The target is the ATP synthase epsilon chain from Petrotogaceae.

Target sequence: MFNLKIVTPRGIKAEIKAKYAEFTTVEGGIGVLTNRLPIVAKLKVSPLKIKTEDDKEELFAIHGGIIEMDGKEMIILTTAAERPEEIDVETTMKAIESAKAKLSQIENTAEKAKVQAEIEKNMVRISIVKK

Starting binder sequence: SKEKEELEKRRKKHPASLVLPLEPKGFLQGIKKAVNFAKKEKDKEFKKEQIEDVKELAKVFREKYKDYKKDQKEVEEILKELNQ

In silico complex, binder last:
């Protein structure tokens, strides 16, 4: 059991008592049951899945950042975190389609990578929304 | 003290504190590693704690990988052995 806090530039997005959390680091997807080992890792843009103390599921789309665990708290520092109900599927799918159409016209490698990253981010956002 | 420090090192090596890969085979291997740690643990209270953590990991596996029936059976066998 550990306290999980999600922090954005706008403040604390969430504080949850968790028994298990799943997230994706730049090195891969991992699950953590209890925090006894300090962890500092860089997060990909990815889902965060939390099993709460009452066995309920909490989901967030994390826009990258850093995760820190210190033995009692898990702190996620991210530019944005979104709950499923905060995500408009239709708008997000339209953004994906628009970005894919632009991708075929982009020659600059850095610009192409930026558009691909935006597509990936929006795919993650859709992935946590239940139909 | 060295005994407390050594216990803390063993706590940090416990699979509940380790990185668990989010795939059925890797997650199952993590559960098996946790079982082996619990079987070898000398401290009675820490062993009980490790066994409870294995049970919780098995619960997570059961919920997460419902379609992996062969692996589900293996987890159930592990749980039966721990209850004896």
């Amino acid at each position: 059991m550990f306290n999980l806090k999600i922090v954005t530039p706008r403040g604390i997005k969430a504080e949850i008592k968790a028994k298990y959390a799943e997230f994706t680091t730049v090195e891969g997807g991992i699950g953590v049951l209890t925090n006894r080992l300090p962890i500092v890792a860089k997060l990909k843009v990815s889902p965060l899945k939390i099993k709460t103390e009452d066995d309920k599921e909490e989901l967030f789309a994390i826009h990258g950042g850093i995760i820190e665990m210190d033995g009692k708290e898990m702190i996620i520092l991210t530019t944005a975190a979104e709950r499923p109900e905060e995500i408009d599927v239709e708008t997000t799918m339209k953004a994906i389609e628009s970005a894919k159409a632009k991708l075929s016209q982009i020659e600059n490698t850095a610009e192409k990578a930026k558009v691909q990253a935006e597509i990936e981010k929006n795919m993650v956002r859709i992935s946590i929304v239940k139909k | 003290s060295k005994e407390k420090e050594e216990l803390e090192k063993r706590r940090k090596k416990h699979p509940a504190s380790l990185v668990l890969p989010l795939e059925p085979k890797g997650f199952l291997q993590g559960i098996k590693k946790a079982v082996n740690f619990a079987k070898k643990e000398k401290d009675k209270e820490f062993k009980k704690e490790q066994i409870e953590d294995v049970k919780e990991l098995a619960k997570v596996f059961r919920e997460k990988y419902k379609d992996y029936k062969k692996d589900q059976k293996e987890v159930e066998e592990i749980l039966k052995e721990l209850n004896q």

Nothing here is measured; every structure and outcome is a computed prediction.

## Variant 1

Problem: The starting binder is the first parent. Its strand residue V19 packs against target I30. In helix 3, E56 touches target L33 and forms salt bridges with target K19 and K51, while K64 pairs with target E22. Would you keep V19I/E56D/K64L or drop it?

Solution: Drop it; predicted binding suffers greatly, and no reliable complex emerges. Shortening one charged side chain and removing another charge may break the salt bridges, but no single mutation can be blamed.

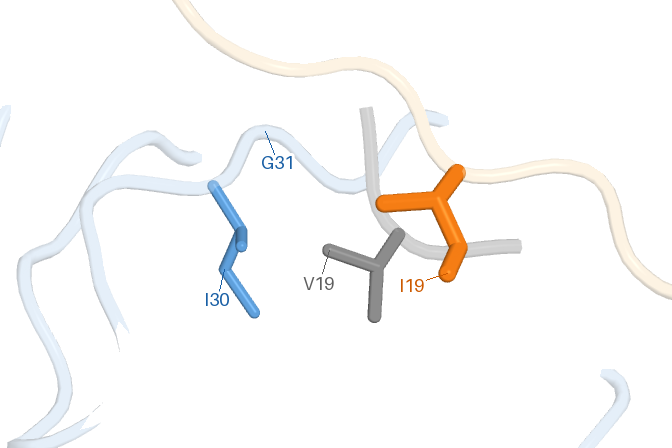
V19I is overlaid on the parent's pose, with the old side chain gray, the new one orange, and target I30 and G31 blue. The close-ups each come from a single predicted structure, whose polar contacts are dashed; a bond that most other predictions lack is treated as absent in the text.

## Variant 2

Problem: Binder S17, in helix 1, has no steady target contact. Loop residue L22 nestles against target E22, G29 and I30, and V60 in helix 3 meets target Y20. Is predicted binding preserved, improved or reduced by S17M/L22E/V60I?

Solution: Sharply reduced, with the binder's placement uncertain. L22E is a plausible culprit, since it puts a negative charge beside the target's own E22.

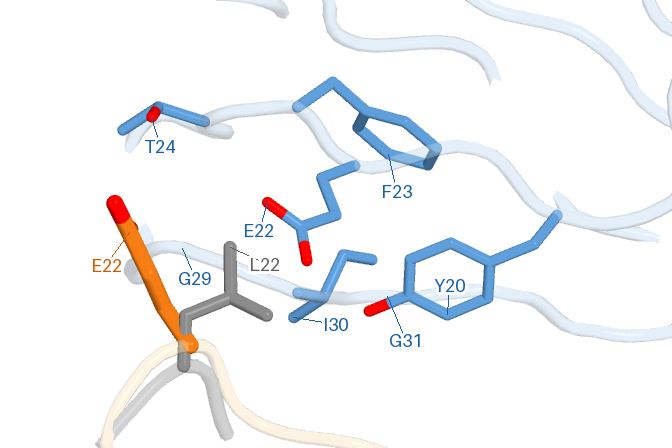
L22E is overlaid on the parent's pose near target E22, G29 and I30.

## Variant 3

Problem: Binder K13, in helix 1, lacks a steady target partner, and V60 rests on target Y20. Is K13E/V60I expected to hold the target more firmly than the parent does?

Solution: Yes, more firmly, and it becomes the parent. I60 still meets target Y20, E13 makes no lasting contact, and binder A16 gains a backbone hydrogen bond to target T34. Either fuller packing or the charge reversal could contribute.

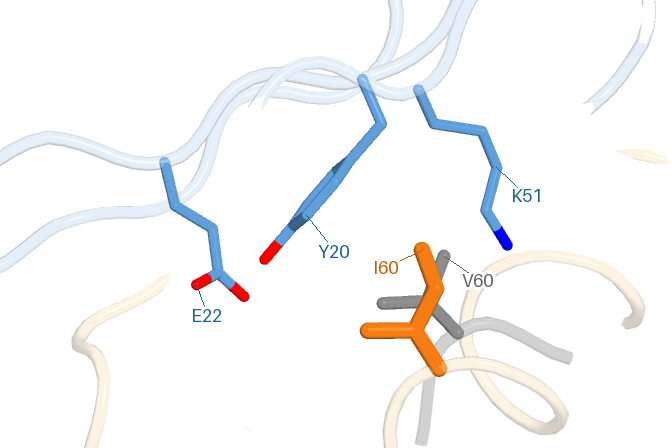
V60I is shown with target Y20, E22 and K51.

## Variant 4

Problem: In binder helix 1, A16 hydrogen-bonds to target T34, and L18 holds target L33 through packing and a backbone hydrogen bond. Binder L22 lies against target E22, G29 and I30. True or false: A16Y/L18V/L22Q boosts predicted affinity?

Solution: False; it falls steeply, and no dependable binding mode remains. Replacing both leucines probably costs nonpolar packing, though the bulky tyrosine may also interfere.

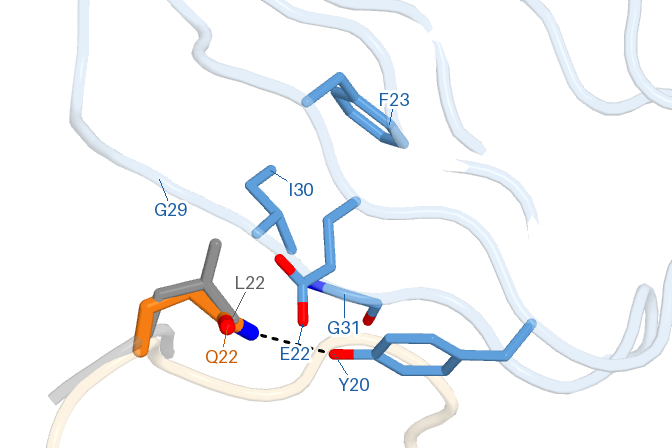
L22Q is shown with target E22, G29 and I30.

## Variant 5

Problem: Binder V75 sits in helix 4 without a steady target contact. Would you keep V75L or drop it?

Solution: Either way; predicted binding hardly shifts, so the parent stays. Leucine does not engage the target either, which likely explains the indifference.

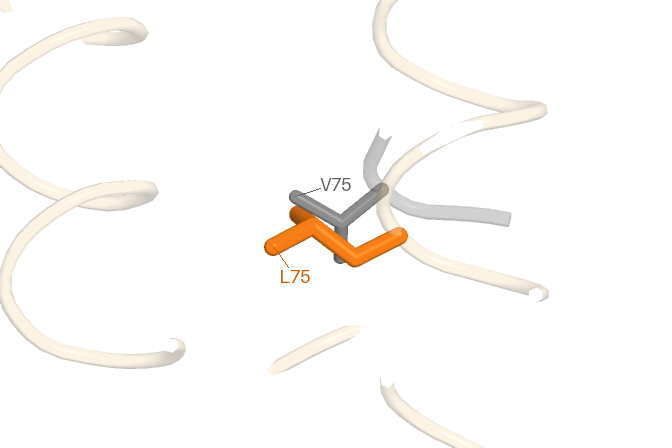
V75L is shown with no target residue close enough to draw.

## Variant 6

Problem: Binder P15, in helix 1, has no regular target partner. L20, in the strand, shares a backbone hydrogen bond with target G31, and K59, in helix 3, lies near the like-charged target K51. Does P15D/L20I/K59E preserve, improve or reduce predicted binding?

Solution: It improves it, and all three mutations carry forward. D15 touches target T34 and forms a salt bridge with target R36, I20 keeps the backbone bond, and E59 only grazes target K51. Nearby, binder L18 gains target T34, V19 trades target I30 for V32, and A16 loses its hydrogen bond. Better charge matching is a likely reason for the gain.

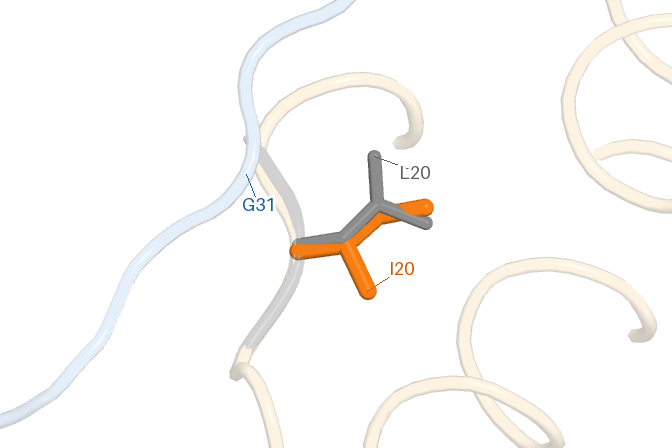
L20I is shown with target G31.

## Variant 7

Problem: Binder L18 covers target L33 and T34, with a backbone hydrogen bond to the former, and I60 leans on target Y20. Is L18T/I60L predicted to bind more firmly than the parent?

Solution: No, less firmly. L60 still reaches target Y20, but T18 retains only the packing against target L33. Small, polar threonine may anchor this stretch poorly, although its effect is not isolated.

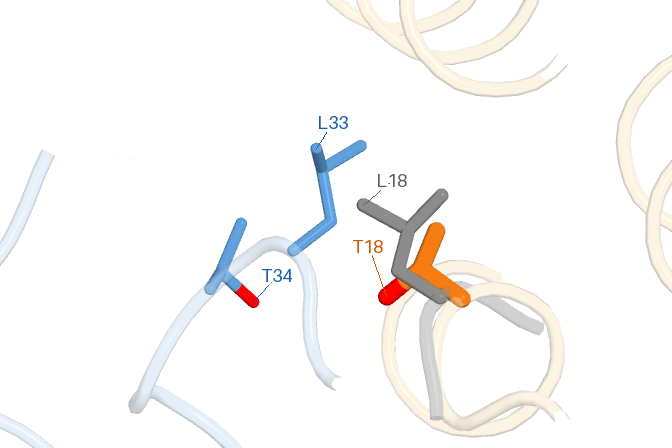
L18T is shown with target L33 and T34.

## Variant 8

Problem: Binder A16 brushes target L37, L18 contacts target L33 and T34, and V19 sits against target V32, L37 and I39. True or false: A16Y/L18M/V19Y raises predicted affinity?

Solution: False; it goes down. The old contacts survive, while Y16 packs against target L37 and Y19 hydrogen-bonds to that residue's backbone. The contacts do not explain the decline.

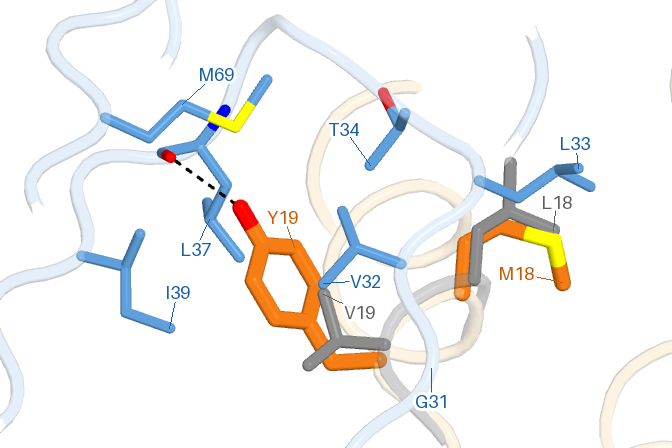
V19Y and L18M are shown with target V32, L33, T34, L37 and I39.

## Variant 9

Problem: Binder D15 touches target T34 and pairs with target R36. Would you keep D15G or drop it?

Solution: Drop it; modelled binding suffers. Glycine scarcely reaches either residue, and the salt bridge is gone. This single mutation suggests that the charge pair matters, though glycine may also loosen the helix.

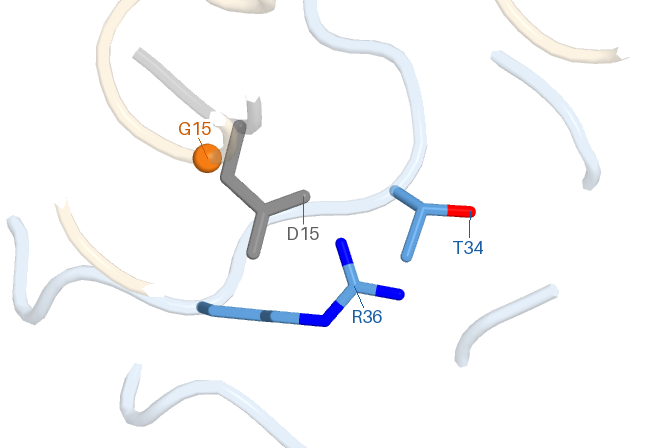
D15G is shown with target T34 and R36.

## Variant 10

Problem: Along binder helix 3, L57 meets target L33, I60 meets target Y20, and K64 forms a salt bridge with target E22. Is predicted binding preserved, improved or reduced following L57V/I60V/K64R?

Solution: Greatly reduced, with no trustworthy docked structure. The smaller valines may leave gaps, or arginine may fit poorly despite keeping the charge.

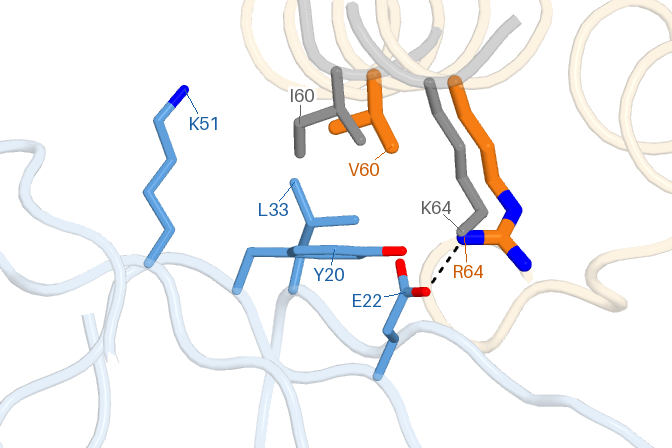
I60V and K64R are shown with target Y20, E22, L33 and K51.

## Variant 11

Problem: Binder I60 and K64 engage target Y20 and E22, respectively. Is the target expected to be held more firmly after I60L/K64F?

Solution: No, far less firmly, and the binder cannot be placed reliably. Leucine at position 60 still allows docking in variant 7, so suspicion falls on phenylalanine, which cannot form the salt bridge.

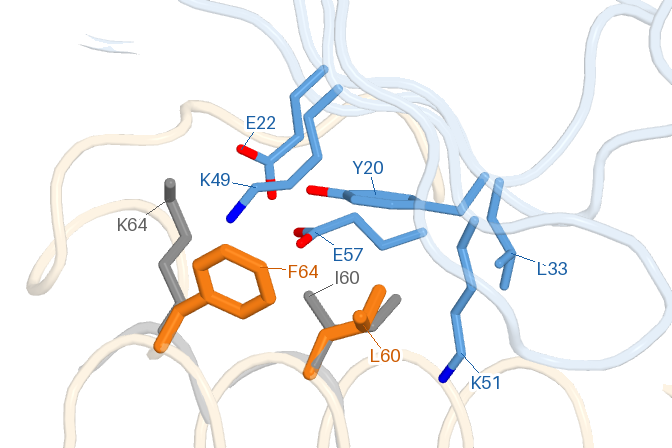
K64F and I60L are overlaid on the parent's pose near target Y20 and E22.

## Variant 12

Problem: In binder helix 3, D53 touches target L33 and K64 pairs with target E22. True or false: D53N/K64Q increases computed affinity?

Solution: False; it drops sharply, leaving no convincing complex. Both mutations swap a charge for a neutral amide. Every variant replacing K64 fares far worse, which suggests that lysine matters, although it is never changed alone.

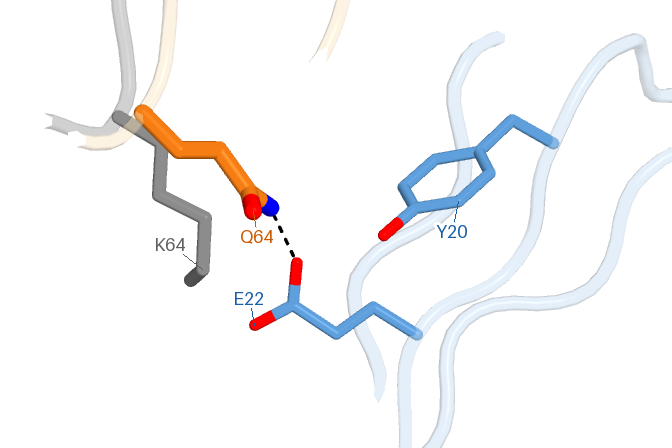
K64Q is shown with target Y20 and E22.

## Variant 13

Problem: Binder R11, in helix 1, lies near target R36, another positive residue, and I60 packs against target Y20. Would you keep R11L/I60S or drop it?

Solution: Drop it; predicted binding suffers badly, and the docking becomes uncertain. Small, polar serine probably gives up packing on the aromatic ring, outweighing any relief from repulsion, but R11L could also do harm.

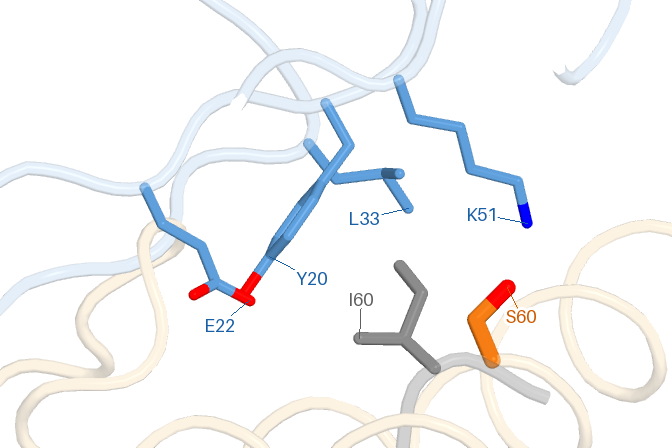
I60S is overlaid on the parent's pose near target Y20 and L33.

## Variant 14

Problem: Binder F27, in helix 2, just skims target Y20, on which I60 also rests. Does F27W/I60V preserve, improve or reduce modelled binding?

Solution: It reduces it greatly, and no clear bound arrangement emerges. The larger tryptophan may crowd the interface or disturb the binder's fold, while valine offers less surface.

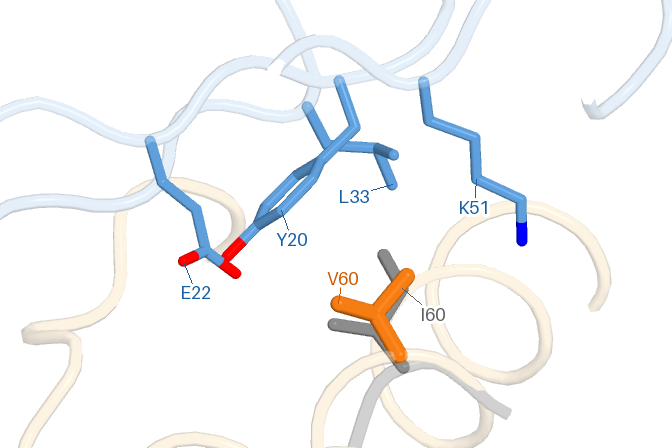
I60V is overlaid on the parent's pose near target Y20 and L33.

## Variant 15

Problem: Binder I20 shares a backbone hydrogen bond with target G31. Is I20L predicted to hold the target more firmly than the parent does?

Solution: Yes, more firmly, and it becomes the parent. The same bond persists, so the contacts do not explain the gain. Variant 6 probably improves despite L20I.

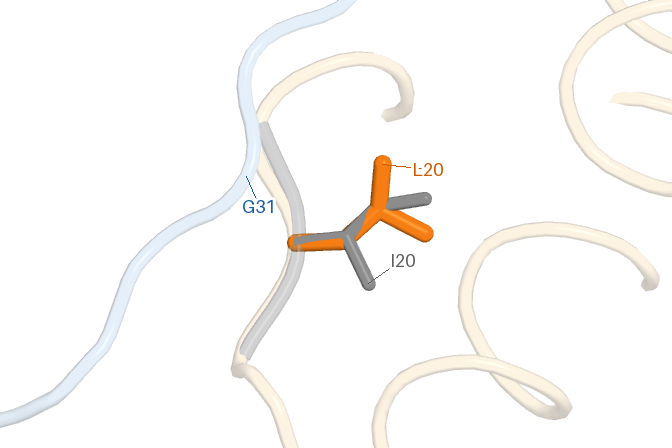
I20L is shown with target G31.

## Variant 16

Problem: Binder I60 still lies against target Y20. True or false: I60V alone boosts predicted affinity?

Solution: False; it stays about level, and the parent keeps I60. Valine maintains the contact, and binder F27 now packs against target Y20 too, perhaps compensating. This points toward the accompanying mutations as the causes in variants 3, 10 and 14, though their parents differ from this one.

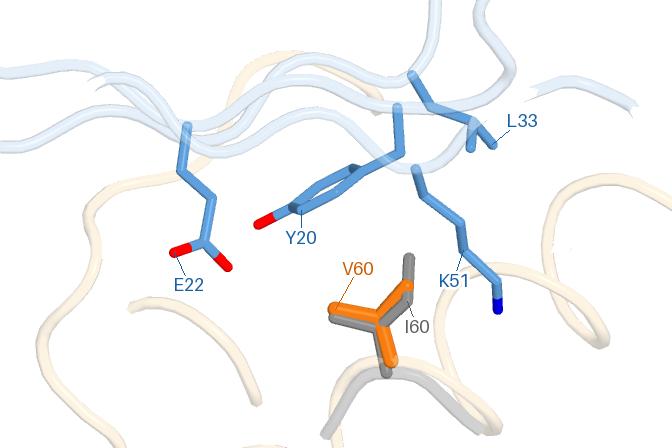
I60V is shown with target Y20, E22, L33 and K51.

## What the predictions favor

The best design is variant 15, which carries K13E/P15D/K59E/V60I relative to the start and is predicted to bind far better.

Final binder sequence: SKEKEELEKRRKEHDASLVLPLEPKGFLQGIKKAVNFAKKEKDKEFKKEQIEDVKELAEIFREKYKDYKKDQKEVEEILKELNQ

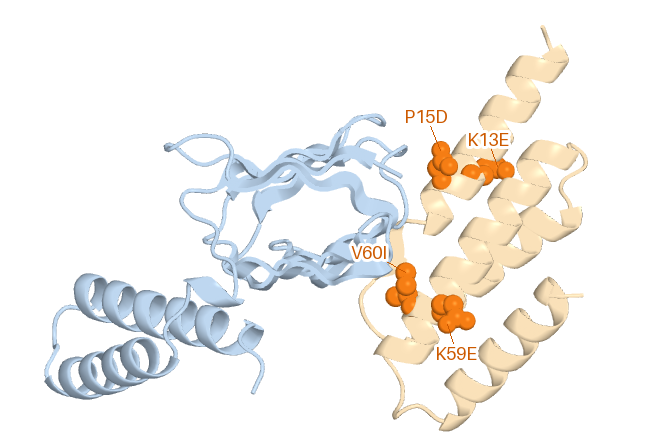
The final complex shows the target in pale blue and the binder in pale orange, with side chains that differ from the start as orange spheres.

The predictions favor a binder whose L18, L20 and L22 form backbone hydrogen bonds with target L33, G31 and G29. Leucine outperforms isoleucine at binder position 20 and appears preferable at 18 and 22, where it is only replaced alongside other mutations. Medium-sized nonpolar side chains complete the packing: V19 against target V32 and I39, L57 against target L33, and isoleucine or valine at 60 against target Y20.

Around this patch, the predictions favor complementary charges: binder D15 and E49 for target R36, E56 for target K19 and K51, and K64 for target E22. They argue against glycine at binder position 15. On the weaker evidence of combined mutations, they also discourage replacing K64, placing polar residues at 18, 22 or 60, and adding aromatic bulk at 16, 19 or 27.